The target was an intracellular proteinase inhibitor BsuPI domain-containing protein from Halobacteria.

Target sequence: MSPADGPTGKREDRHGFDDTKSPITDALGKFVPQAIVKRSLSLSVRTDKETYAPGEPVELTVEIENRLPLPVAVHTPTHRLWGWTVDGELEASDEQIYLPESPSKLSFRAGERKVLTQTWNGLLKRVGDDDTPTRWVEPTCGVHEIGAYLALDGTRPEDTTEIRIAD

Starting antibody Fv, with heavy chain (HC) and light chain (LC) each numbered sequentially: VH: EVQLVESGGDLVKPGGSLKLSCAASGFTFDNYYMSWVRQTPDKRLEWVATIKHGGRLKYYPDSVKGRFTISRDNAKNTLYLQMSSLKSEDSAMYYCARNPRFSSEDPPYWGQGTLVTVSA VL: DIVMTQSPSSLTVTAGEKVTMSCTSSQSLFMSYNGKNRLTWYQQKPGQPPKVLIYWASNRDSGVPDRFTGSGSGTDFTLTISSVQAEDLAVYYCQNYYANRLTFGGGTKLELK

All structures and outcomes below were predicted by computation, and none was measured experimentally.

## Design 1: HC S103I

Predicted affinity after HC S103I was essentially unchanged, so the starting design remained the incumbent. In CDR-H3, serine had hydrogen-bonded to target E158 and the backbone of target R156. Isoleucine instead packed against E158 and bonded to it through its own backbone, suggesting that new contacts offset the missing hydroxyl.

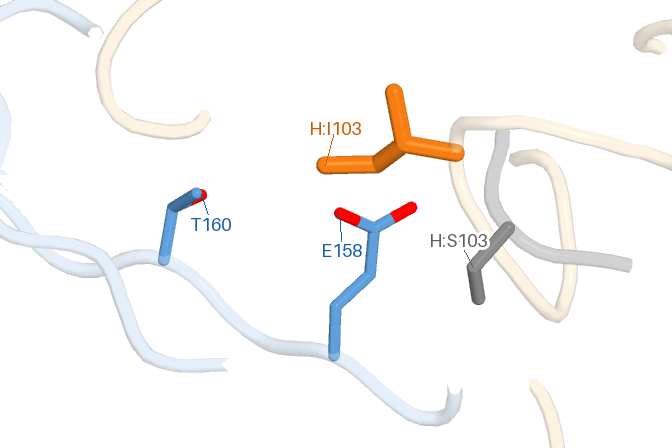
HC S103I near target E158 and T160, with the old binder laid onto the new pose, the old side chain gray, the new one orange and target residues blue. Here and below, any dashes link polar atoms that lie close in one sampled model; the text goes by what most predictions agree on, which may be fewer bonds.

## Design 2: HC N31K

The HC N31K variant was predicted to bind more weakly than the incumbent and was set aside. The CDR-H1 asparagine had hydrogen-bonded to target R67. Lysine may have been repelled by that arginine, but the variant could not be placed reliably enough to tell.

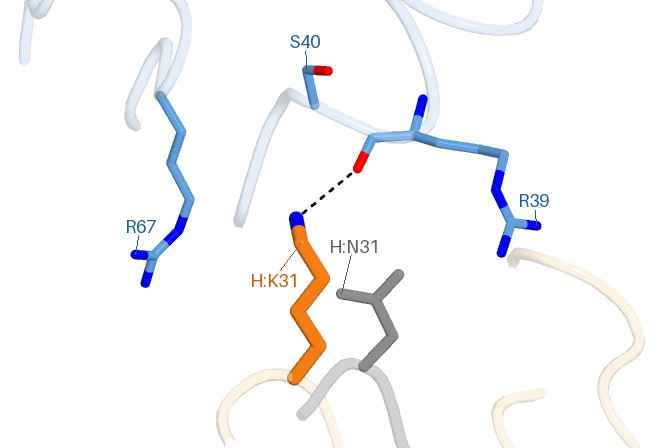
HC N31K near target R39, S40 and R67.

## Design 3: LC S32T

Given LC S32T, the variant was expected to fall short of the incumbent and was dropped. The CDR-L1 serine had paired backbone to backbone with target G88 and hydrogen-bonded to the backbone of target L90. So close an approach may have left little room for threonine's methyl group, although the new pose was uncertain.

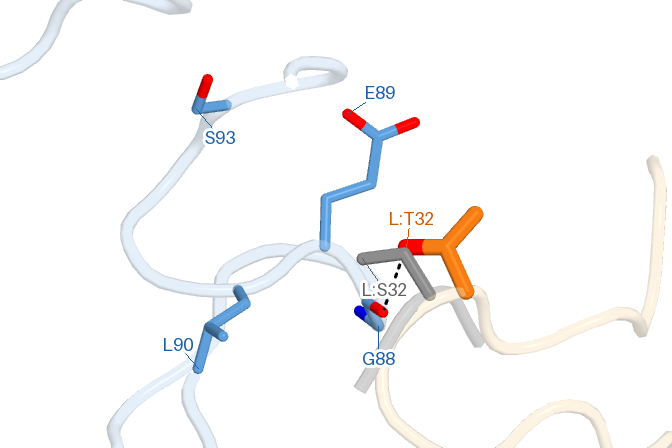
LC S32T beside target G88, E89, L90 and S93.

## Design 4: HC S104T

HC S104T was a setback for predicted binding and was not kept. The CDR-H3 serine had rested against target T155. A branched side chain might have crowded that contact or altered the loop, but no dependable pose emerged to explain the loss.

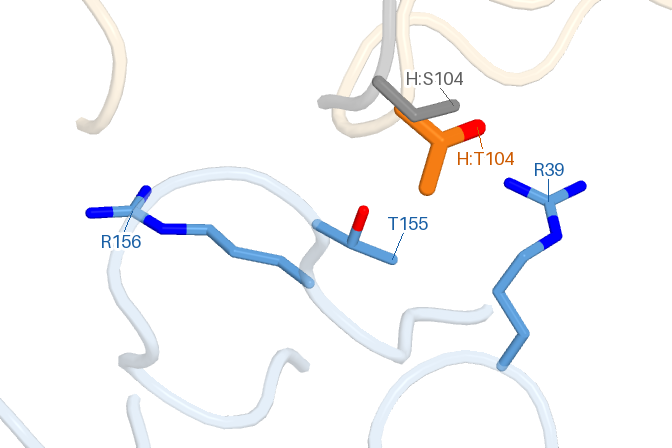
HC S104T near target R39, T155 and R156.

## Design 5: HC S103Q, LC Y98H and LC R101L

Introduced into the incumbent, HC S103Q, LC Y98H and LC R101L produced a large loss in predicted binding and were discarded. HC S103 had hydrogen-bonded to target R156 and E158, and LC Y98 to target D87 and V143, while LC R101 had formed a salt bridge with target E162. Leucine could not supply that charge, but with simultaneous mutations and an unresolved pose, no single cause could be assigned.

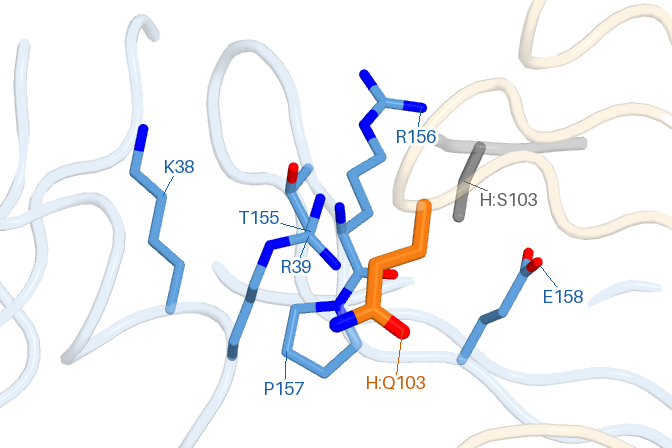
HC S103Q, laid onto the earlier design's pose, near target T155, R156, P157 and E158.

## Design 6: HC G54D

The HC G54D mutation boosted predicted affinity, and this design became the incumbent. Neither residue at this CDR-H2 position touched the target consistently. Elsewhere, HC K52 gained packing against target T161, HC Y59 a hydrogen bond to it, and LC Y98 packing against target E145. The benefit was probably indirect, perhaps because replacing a flexible glycine steadied the loop.

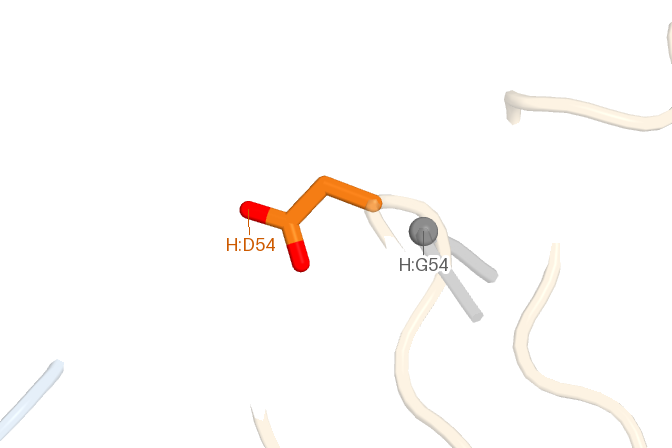
HC G54D, with no target residue close enough to be drawn.

## Design 7: HC R101V, LC Y33W and LC R101L

Computed affinity after HC R101V, LC Y33W and LC R101L was greatly reduced, and the incumbent stood. HC R101 had hydrogen-bonded to the backbone of target L43, and LC Y33 had packed against target T85 and Y149 while bonding to target E158. The variant had no trustworthy pose. As in design 5, the LC R101 salt bridge to target E162 was forfeited, making it a plausible but unproven contributor.

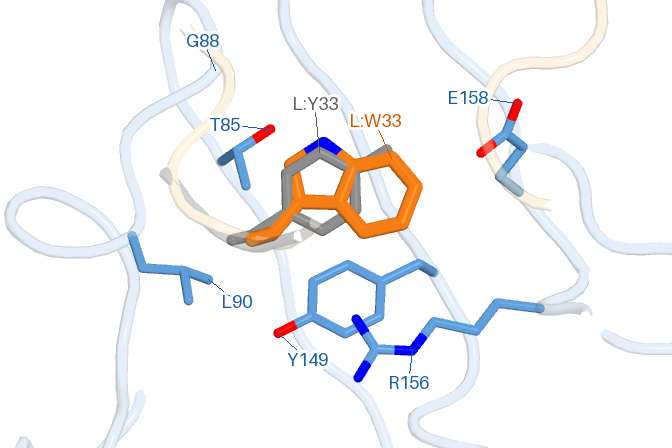
LC Y33W among target T85, G88, L90, Y149, R156 and E158.

## Design 8: LC Y98F

The LC Y98F variant was predicted to bind more tightly and became the incumbent, retaining HC G54D. In CDR-L3, tyrosine had packed against target D87 and E145 and hydrogen-bonded to D87 and the backbone of target V143. Phenylalanine gave up those bonds but extended the packing to target H144. A buried hydroxyl must shed its water, and here its bonds may not have repaid that cost.

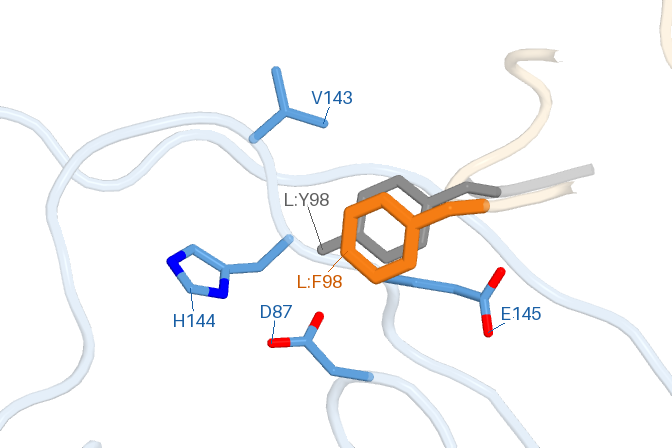
LC Y98F beside target D87, V143, H144 and E145.

## Design 9: HC R101G, LC F98Y and LC N100S

With HC R101G, LC F98Y and LC N100S, the variant was expected to bind less well than the incumbent and was rejected. Glycine lost the arginine's hydrogen bonds to the backbones of target L43 and E158, and the shorter serine lost the asparagine's bond to target T160. Tyrosine recovered its former bonds, but design 8 had already favored phenylalanine. Each mutation could therefore have contributed.

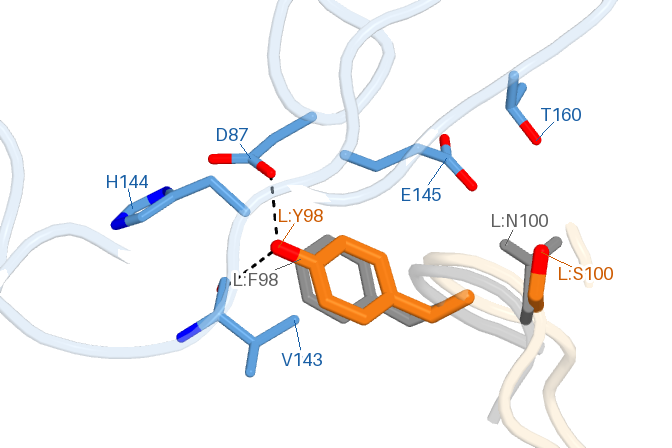
LC F98Y and LC N100S near target D87, V143, H144, E145 and T160.

## Design 10: HC K52N

In this binder, HC K52N was a setback for modelled binding and was not adopted. The CDR-H2 lysine had formed a salt bridge with target D159 and a hydrogen bond to the backbone of target T160. Asparagine made no lasting contact, apparently lacking both the reach and the charge.

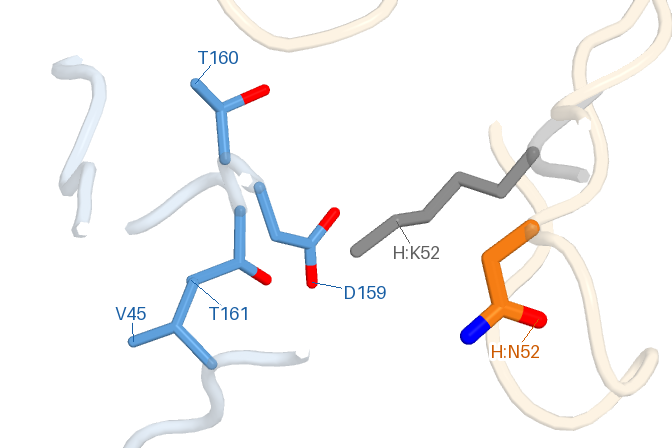
HC K52N near target V45, D159, T160 and T161.

## Design 11: LC Y33T

LC Y33T produced a loss in predicted binding, leaving the incumbent in place. The CDR-L1 tyrosine had packed against target T85, G88 and Y149 and hydrogen-bonded to target E158. Threonine touched target L90 and Y149 but relinquished T85, G88 and E158. It was probably too small to cover this patch, and new CDR-H3 contacts did not compensate.

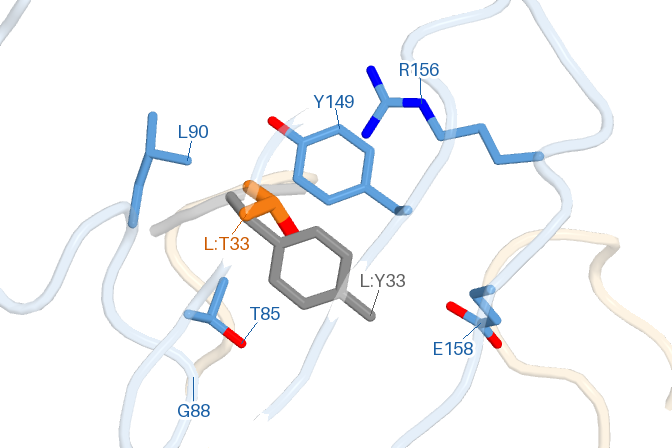
LC Y33T among target T85, G88, L90, Y149, R156 and E158.

## Design 12: LC A99Y

The LC A99Y mutation compromised predicted affinity and was dropped. In CDR-L3, tyrosine preserved alanine's packing and backbone hydrogen bond with target E145, and added packing against target D87 and H144 and a bond to D87. These local gains did not explain the outcome. The extra bulk may have shifted the binder, since HC R101 lost its bond to the backbone of target L43.

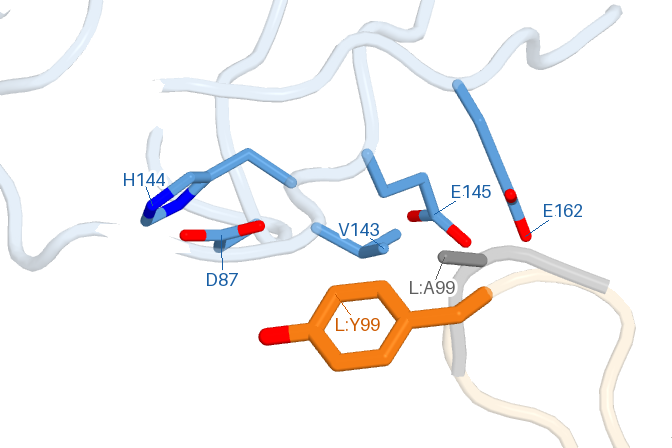
LC A99Y near target D87, V143, H144, E145 and E162.

## Design 13: LC R101W

Predicted affinity after LC R101W fell sharply, and the incumbent was retained. The CDR-L3 arginine had packed against target V143 and formed a salt bridge with target E162, despite the nearby positive charge of target R164. Tryptophan only grazed E162, and hydrogen bonds from LC N100 to target T160 and from HC R101 to target L43 also disappeared. This single mutation strengthened the inference from designs 5 and 7 that the arginine anchored the interface.

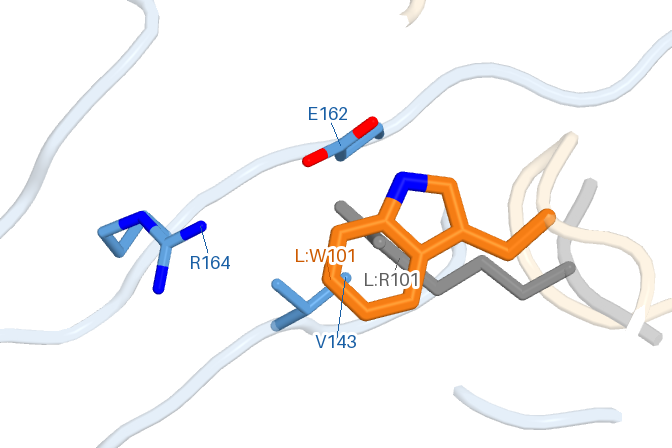
LC R101W beside target V143, E162 and R164.

## Design 14: HC F102L

The HC F102L variant was predicted to bind about as well as the incumbent and did not replace it. The CDR-H3 phenylalanine had packed against target P157, whereas leucine lightly brushed target E158 and T160. HC S103 gained packing against target R156, while HC R101 lost its bond to target L43 and HC D106 its salt bridge to target R39. These contacts seemed exchangeable at little cost.

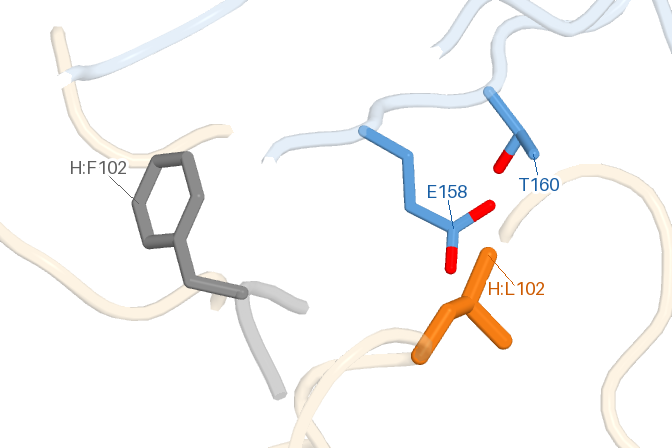
HC F102L near target E158 and T160, with the old binder laid onto the new pose.

## Design 15: HC Y33H, HC S103T and LC Y33L

Given HC Y33H, HC S103T and LC Y33L, the variant was expected to surpass the incumbent in binding, and all three were carried forward. In CDR-H1, histidine kept tyrosine's hydrogen bonds to target D159 and the T160 backbone and added a bond to the T160 side chain. HC S103 had by now only skimmed target E158, whereas threonine hydrogen-bonded to it and packed against target Y149, R156 and E158.

LC L33 lost tyrosine's bonds to target R156 and E158 but packed against target T85, L90 and Y149, and took over the backbone pairing with target G88 from LC S32. Unlike threonine in design 11, it retained T85, suggesting that nonpolar bulk suited this patch. HC H53 also gained contacts with target L43 and D159. No mutation was tested alone, so the credit belonged to the combination.

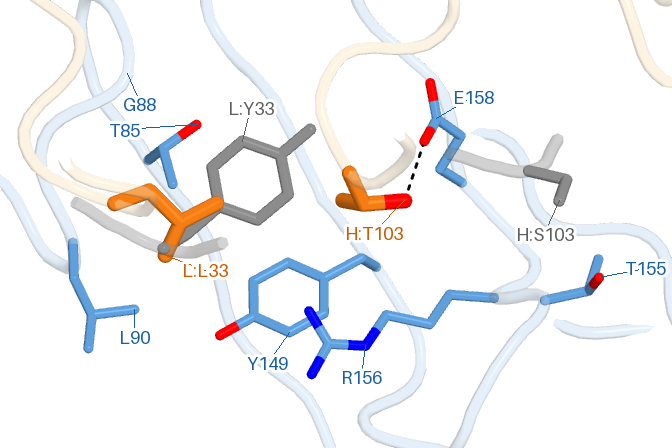
LC Y33L and HC S103T near target T85, G88, L90, Y149, R156 and E158.

## Design 16: HC Y59P

HC Y59P was a roughly neutral change for predicted binding and was not carried forward. The CDR-H2 tyrosine had hydrogen-bonded to target T161 and the E162 backbone and packed against E162. Proline scarcely reached E162, but HC L57 now packed there and HC H53 gained a hydrogen bond to target D159, which may have balanced the loss.

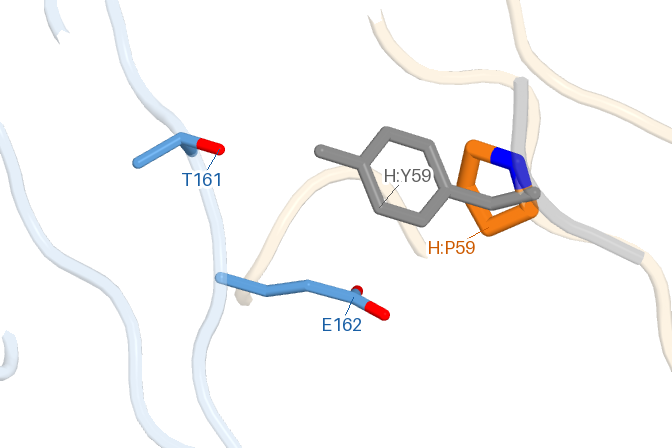
HC Y59P beside target T161 and E162.

## What the predictions favored

Design 15 was the best overall and was predicted to bind far better than the starting design. It carried HC Y33H, G54D and S103T, together with LC Y33L and Y98F.

Final sequence: VH: EVQLVESGGDLVKPGGSLKLSCAASGFTFDNYHMSWVRQTPDKRLEWVATIKHDGRLKYYPDSVKGRFTISRDNAKNTLYLQMSSLKSEDSAMYYCARNPRFTSEDPPYWGQGTLVTVSA VL: DIVMTQSPSSLTVTAGEKVTMSCTSSQSLFMSLNGKNRLTWYQQKPGQPPKVLIYWASNRDSGVPDRFTGSGSGTDFTLTISSVQAEDLAVYYCQNYFANRLTFGGGTKLELK

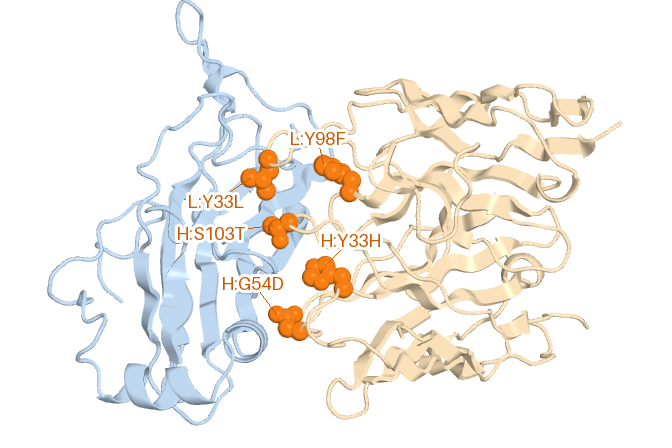
The final complex, with the target pale blue, the binder pale orange and side chains that differ from the start as orange spheres.

The predictions favored long, positive side chains facing the target's acidic strands. In the final design, LC R101 paired with target E162, HC K52 with target D159, HC R101 with target E158 and LC R38 with target E145, although only the first two were tested by single mutations. Compact hydrogen-bonding residues, HC H33, HC T103 and LC N100, engaged the target strand from E158 to T160.

Beside this polar core, the preferred design used nonpolar packing: LC F98 against target D87, H144 and E145, and LC L33 against target T85, L90 and Y149. Aspartate was favored over glycine at HC 54, apparently indirectly. HC Y59 tolerated proline, and HC F102 tolerated leucine, though only tested before it settled against target G147, A148 and Y149.

The predictions disfavored removing the charge at LC R101 or HC K52, placing lysine at HC 31 near target R67, and shrinking LC 33 to threonine. They also favored leaving LC S32, LC A99 and HC S104 small, since even an added methyl group at either serine lowered expected affinity.